# Tuning a minibinder against a Clostridium botulinum HTH domain

The target is an HTH iclR-type domain-containing protein from Clostridium botulinum.

Target sequence: MVCIPNIYIKNFDNEYRVFFSSNFIKRYKLKPNLIDFLEFFIPIQLQKGIDEWVILKLERTAEKLNIPRPSLSRYLKQLEDANLLIHEDFRSTLWKINLNINIFID

Starting minibinder: NLAEYERMTLPELLAAAERVLGELQADLARRERRGELADVEKVKRHSAAMNRLVELILREAKGQRRIRRAASRIMGEFMDAVPAAPFPQ

A model of the two together, with the target as the first chain:
Amino acid sequence: MVCIPNIYIKNFDNEYRVFFSSNFIKRYKLKPNLIDFLEFFIPIQLQKGIDEWVILKLERTAEKLNIPRPSLSRYLKQLEDANLLIHEDFRSTLWKINLNINIFID
Amino acid sequence: NLAEYERMTLPELLAAAERVLGELQADLARRERRGELADVEKVKRHSAAMNRLVELILREAKGQRRIRRAASRIMGEFMDAVPAAPFPQ
Repeated sequence: MVCIPNIYIKNFDNEYRVFFSSNFIKRYKLKPNLIDFLEFFIPIQLQKGIDEWVILKLERTAEKLNIPRPSLSRYLKQLEDANLLIHEDFRSTLWKINLNINIFID
Repeated sequence: NLAEYERMTLPELLAAAERVLGELQADLARRERRGELADVEKVKRHSAAMNRLVELILREAKGQRRIRRAASRIMGEFMDAVPAAPFPQ
């Protein structure tokens, strides 16, 4: 069965680079800041392993992304509400990419 | 030729990437209207060119968010235009 990818992973200069289907962006109405977050998160998910829990420390993550912590919290909620991210429990720091996202690794 | 890209400035690289995308999109649209199959060798050549162009753009655009986002958009549109196939390795 052929799956149409939502996200494309390419290795440039020994770094994973994440590219998004334009159709995926339009379908989920992804704003640039959400795309920036996913570009940060997906390589971490892949390094940890697909379907593995990733620890997101909100303050450190917000600092790395150079955004206010409330903005990061809002992005995470938006991605969770869209079923693109899964939160292990509302009190936990454990997140992962929802498996319904088709990711193609080149 | 791919060596030519290495001598291009960042604006020239972006323009080349837009051209490669547009050329493939136009060719695929033309073939679809005529009921023709995609030209596999042309797709391969445009894909190699696009990968190199985007690689060079991202290398040169460190810290330039607007340019990085433009390259990402172009690549995403390009990957969507490439005919569907089982996942290449």

Every structure and outcome here comes from a model's prediction, not from an experiment.

The binder docks mainly through helices 3 and 4. Its V54, L58, M75 and M79 cover a target strand surface formed by Y8, K10, F12, R17 and F19, while its D80 hydrogen-bonds to target Y8 and S21 to N23. Binder R59 and R69 form salt bridges with target D13 and D36, and the binder's tail rests on target F104. Mutations always refer to the binder.

## 1. L58M/D80Y/F87R

Does L58M/D80Y/F87R leave binding intact?

Prediction: No, it impairs binding severely.

The model cannot place this variant reliably. It alters L58's contact with target F12, R17 and F19, D80's hydrogen bonds and F87's contact with target F104 together, so no single mutation can be blamed.

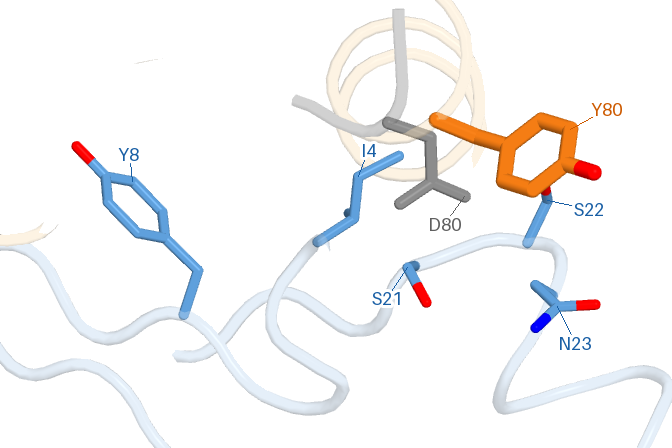
D80Y near target Y8 and S21 to N23, with the old side chain gray, the new one orange and target residues blue. In every panel, a dashed line is a polar contact in that particular model; the text counts only contacts that most of the models share.

## 2. G76K

Up, down, or flat: binding after G76K?

Prediction: Far down.

G76, in helix 4, grazes target F20 to S22. With lysine, no dependable docking emerges, suggesting there is little room for a side chain.

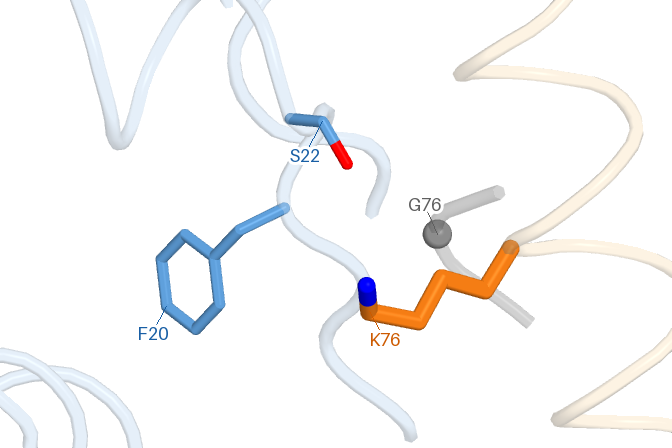
G76K beside target F20 and S22.

## 3. E55I/R68Y/G76M

If built, would E55I/R68Y/G76M outbind the running best?

Prediction: Probably not; it would fall far short.

The docking becomes uncertain. E55 lay against target F12, and R68 had no lasting contact. Crowding at position 76 could suffice, though it is not isolated here.

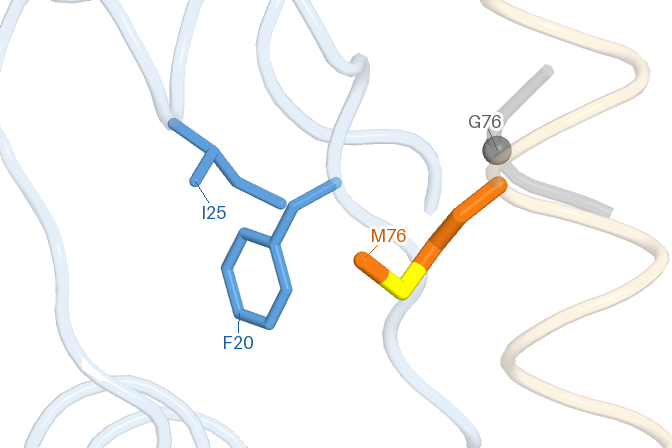
G76M beside target F20 and I25.

## 4. L13M

Which binds more tightly, the L13M variant or the running best?

Prediction: The L13M variant.

Neither side chain at this helix 2 position engages the target, so the contacts do not explain the gain. L13M is carried forward.

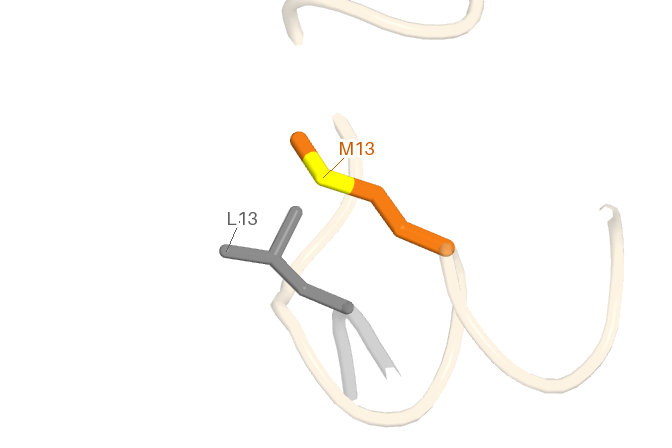
L13M, with no target residue close enough to draw.

## 5. E55D/D80E/P88S

What does E55D/D80E/P88S do to the interaction?

Prediction: It loosens it greatly.

No credible complex results. The acids keep their charge but change reach, which may disturb E55's contact with target F12 or D80's bonds to target S21 to N23. P88, which met target F104, changes too.

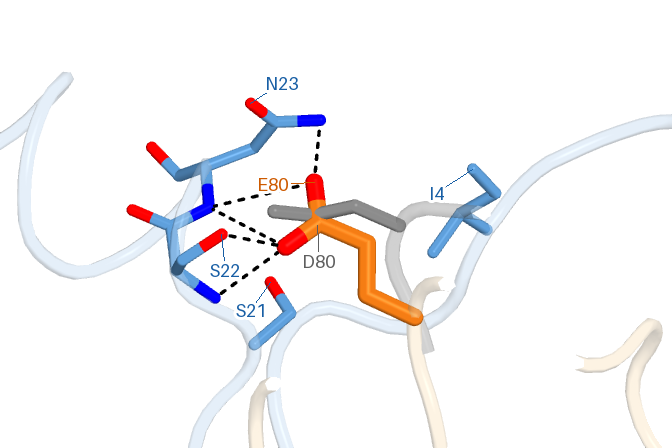
D80E near target I4 and S21 to N23.

## 6. Q89M

How does Q89M change affinity?

Prediction: Probably leaves it unchanged.

The binder's last residue only brushes target V2 and C3, and methionine makes no lasting contact, so little seems at stake. Q89 stays.

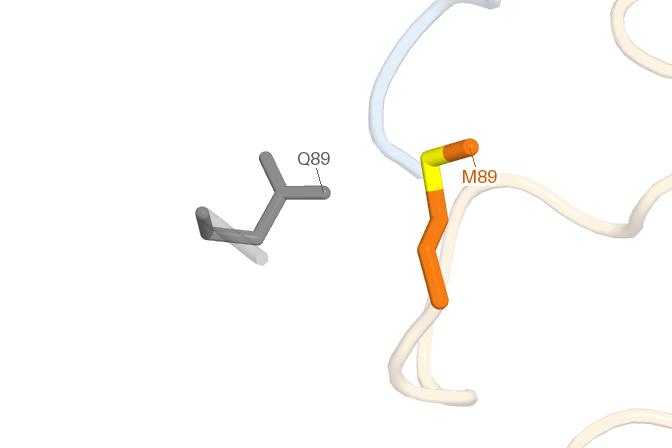
Q89M, with the old binder laid onto the new pose and no target residue in range.

## 7. I74R

Does I74R leave binding intact?

Prediction: Yes, essentially untouched.

Although in helix 4, neither residue engages the target. Elsewhere, binder Q89 gains contact with target V2, and binder D80 loses its bond to target S21. The running best stands.

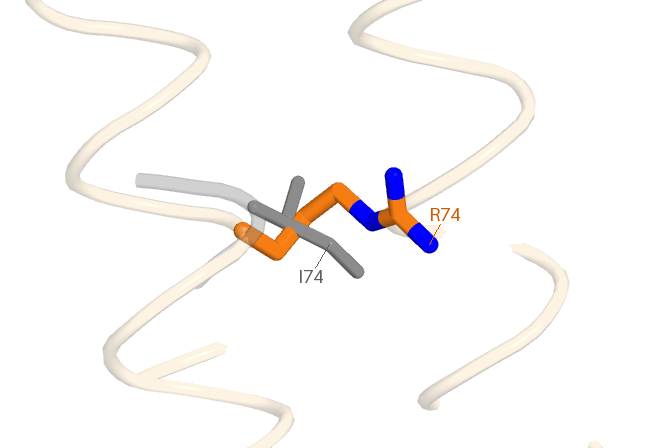
I74R, with no target residue near enough to show.

## 8. G76N

Up, down, or flat: binding after G76N?

Prediction: Sharply down.

In the running best, G76 forms a backbone-to-backbone hydrogen bond with target S22. Even modest asparagine leaves the docking unresolved. Like lysine and methionine, it probably obstructs the close approach that glycine allows.

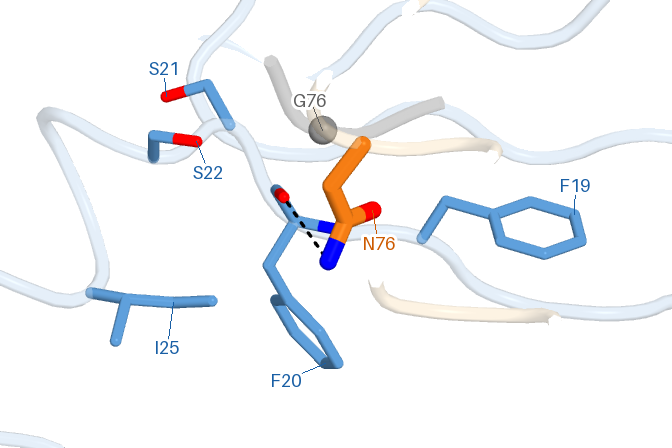
G76N among target F19 to S22 and I25.

## 9. D80N

If built, would D80N outbind the running best?

Prediction: Probably not; it would fall short.

Aspartate hydrogen-bonds to target S21 and the backbone of S22 and N23. Of these, asparagine bonds only to N23, while binder E77 rearranges its bond to target S22. A carboxylate, accepting hydrogen bonds at both oxygens, seems to suit this helix start better.

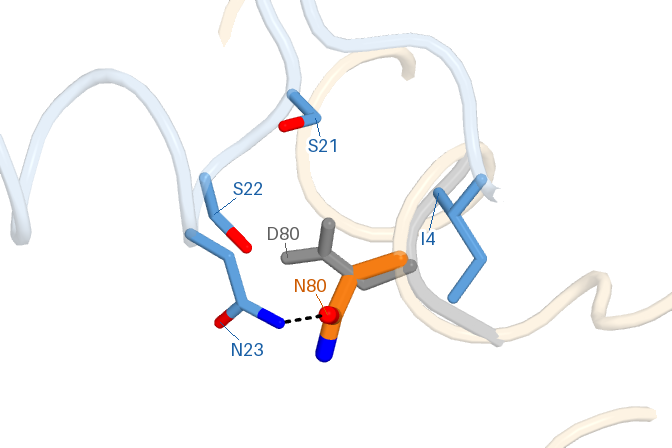
D80N near target I4 and S21 to N23.

## 10. R68E/E77M/M79L

Which binds more tightly, R68E/E77M/M79L or the running best?

Prediction: Neither; they look equivalent.

R68E removes a like-charge pairing with target R17, and M77 retains the backbone bond to target S22. L79 keeps target Y8 and S21 but loses P5, F19 and F20, while binder R65 gains a salt bridge to target E39. The effects may cancel, and nothing is kept.

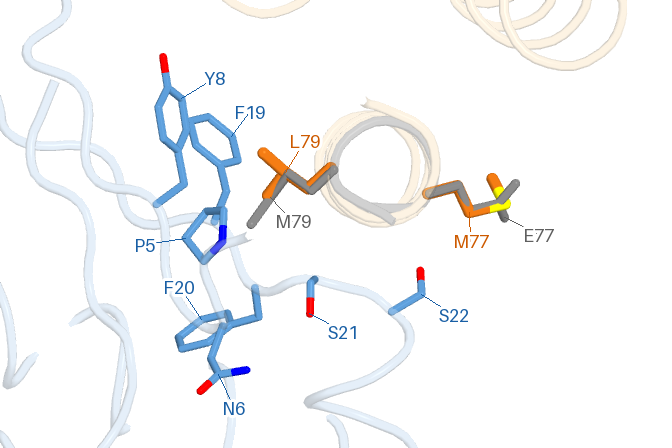
M79L and E77M near target P5, Y8 and F19 to S22.

## 11. P83F

What does P83F do to the interaction?

Prediction: It tightens it greatly.

Proline, in helix 4, only skims target V2. Phenylalanine nestles against target P5, Y8 and F104, plausibly burying its ring in this nonpolar patch. The binder shifts, gaining contacts with target K10, F12 and P32 while giving up backbone bonds to target S22 and the salt bridge from its R65 to target D36. P83F is carried forward.

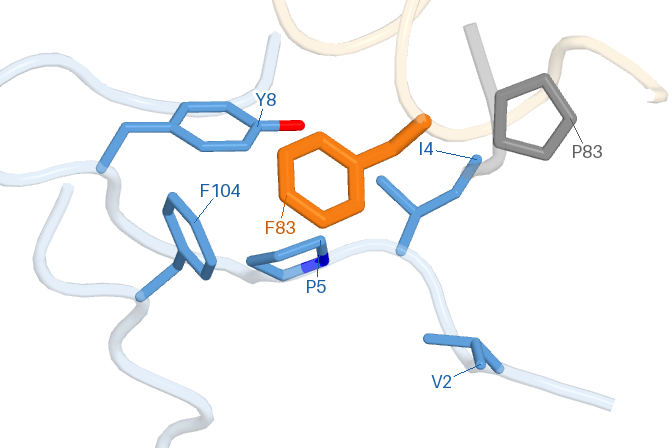
P83F among target V2, I4, P5, Y8 and F104.

## 12. Q25R/N51D/I74R

How does Q25R/N51D/I74R change affinity?

Prediction: Probably raises it.

In helix 3, N51's hydrogen bond to target K10 becomes a salt bridge, and D51 also touches target F12, though it sits near the like-charged target D106. R25 and R74 stay off the interface, while binder R69 and R73 pick up target N33 and I25. The salt bridge is a plausible cause but is not isolated. All three mutations are kept.

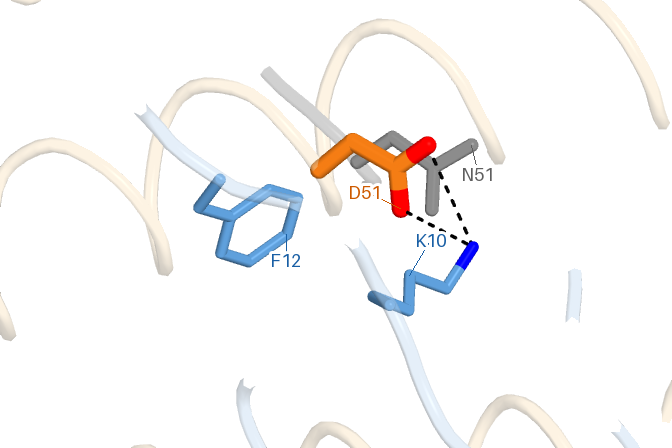
N51D beside target K10 and F12.

## 13. S72T

Does S72T leave binding intact?

Prediction: Yes, about as it was.

Both small residues lean on target F19, so the added methyl seems tolerated. Binder R73 gains hydrogen bonds to target F20 and S22 without evident benefit. S72 stays.

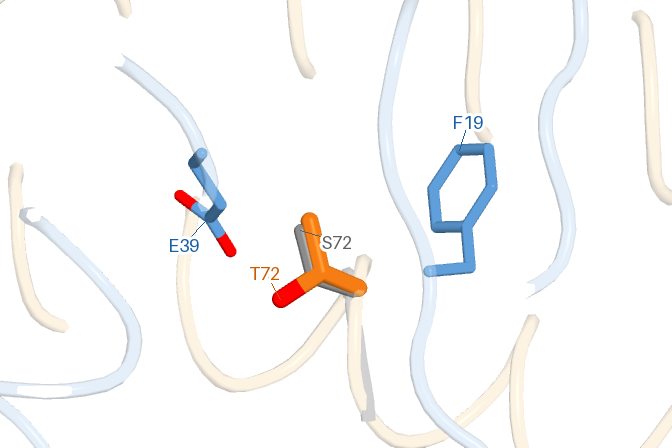
S72T near target F19 and E39.

## 14. S72R/M75F/M79P

Up, down, or flat: binding after S72R/M75F/M79P?

Prediction: A long way down.

The original residues cover target Y8, K10 and F19. The variant docks differently, with R72 and F75 disengaged and P79 against target K31. Added bulk or a proline-distorted helix 4 could be responsible.

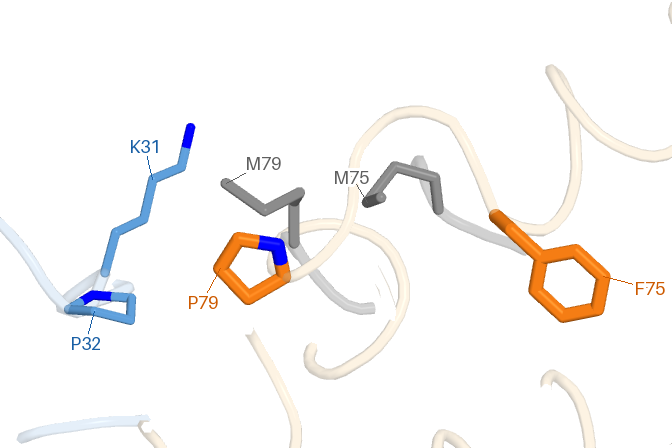
M79P and M75F near target K31 and P32, with the old binder laid onto the new pose.

## 15. F83R

If built, would F83R outbind the running best?

Prediction: Probably not; it would be weaker.

Arginine still reaches target P5 and F104 and adds I4, but loses Y8. Binder V54 and D80 also lose hold of target F12 and S22, respectively. A flexible, charged chain probably fills this patch less well than an aromatic ring.

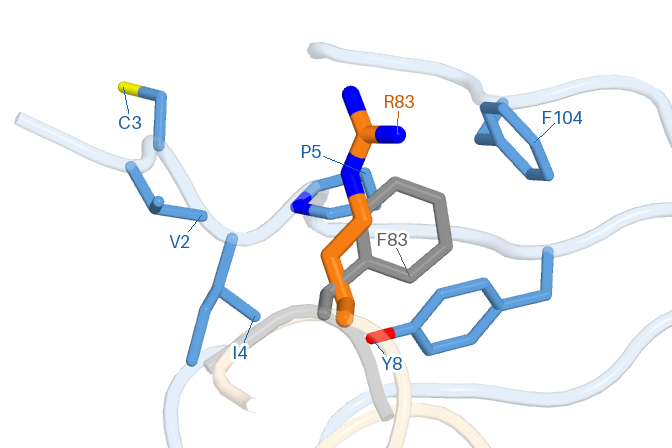
F83R among target V2 to P5, Y8 and F104.

## 16. D51W

Which binds more tightly, the D51W variant or the running best?

Prediction: The running best.

Tryptophan touches target K10, F12 and F19 but forfeits the K10 salt bridge. Binder V54, R59 and M75 lose contacts too, suggesting that its bulk displaces useful neighbours.

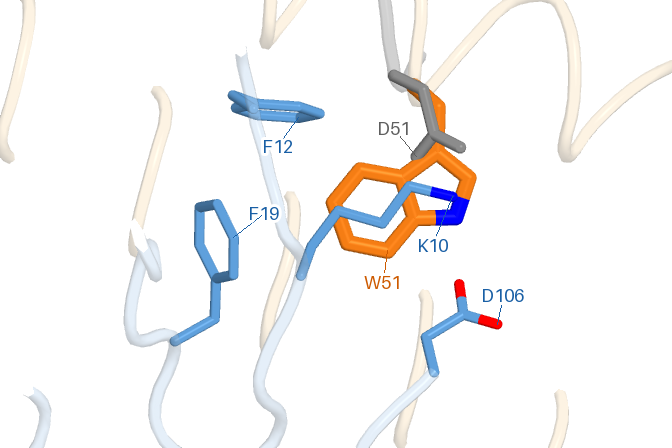
D51W near target K10, F12, F19 and D106.

## 17. E55N/R59F/E77Y

What does E55N/R59F/E77Y do to the interaction?

Prediction: It loosens it drastically.

The model finds no convincing placement. Phenylalanine cannot replace R59's salt bridge to target D13, a possible cause, but E55 on target F12 and E77 at the fringe of target S22 also change.

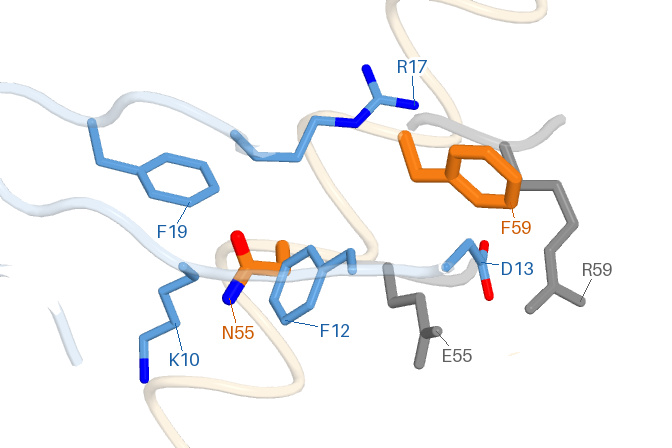
R59F and E55N near target F12, D13 and R17, with the variant laid onto the earlier design's pose.

## 18. R73E

How does R73E change affinity?

Prediction: Probably leaves it much the same.

Glutamate drops arginine's contact with target I25. Binder R65 gains a salt bridge to target D36 as other hydrogen bonds reshuffle, perhaps compensating. R73 stays.

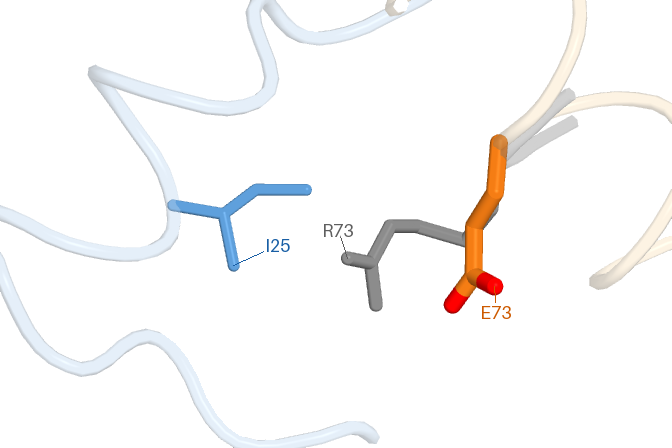
R73E beside target I25.

## What this target wants

The best design carries L13M/Q25R/N51D/I74R/P83F and is predicted to bind far better than the start.

Final sequence: NLAEYERMTLPEMLAAAERVLGELRADLARRERRGELADVEKVKRHSAAMDRLVELILREAKGQRRIRRAASRRMGEFMDAVFAAPFPQ

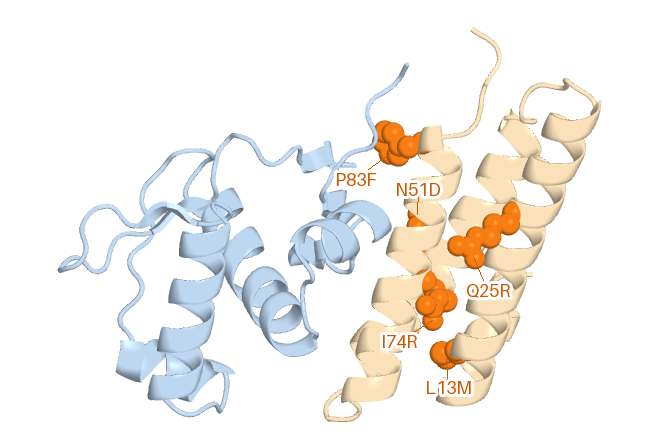
The final complex, with the target pale blue, the binder pale orange and side chains that differ from the start as orange spheres.

The predictions favor an aromatic ring at binder position 83 against target P5, Y8 and F104, glycine at 76, and aspartate at 80 for hydrogen bonds around target S22. At 51 they favor a small acid facing target K10.

The modelled interface also rests on nonpolar binder V54, L58, M75 and M79 over the target's strands, with binder R59 and R69 pairing with target D13 and D36, though none of these is tested alone. Binder positions 73, 74 and 89 look tolerant, and 72 accepts serine or threonine.

The predictions argue against adding a side chain at 76, neutralizing 80, or placing tryptophan at 51 or arginine at 83. Proline at 79 and loss of R59 are suspect too, but only on evidence from combined mutations.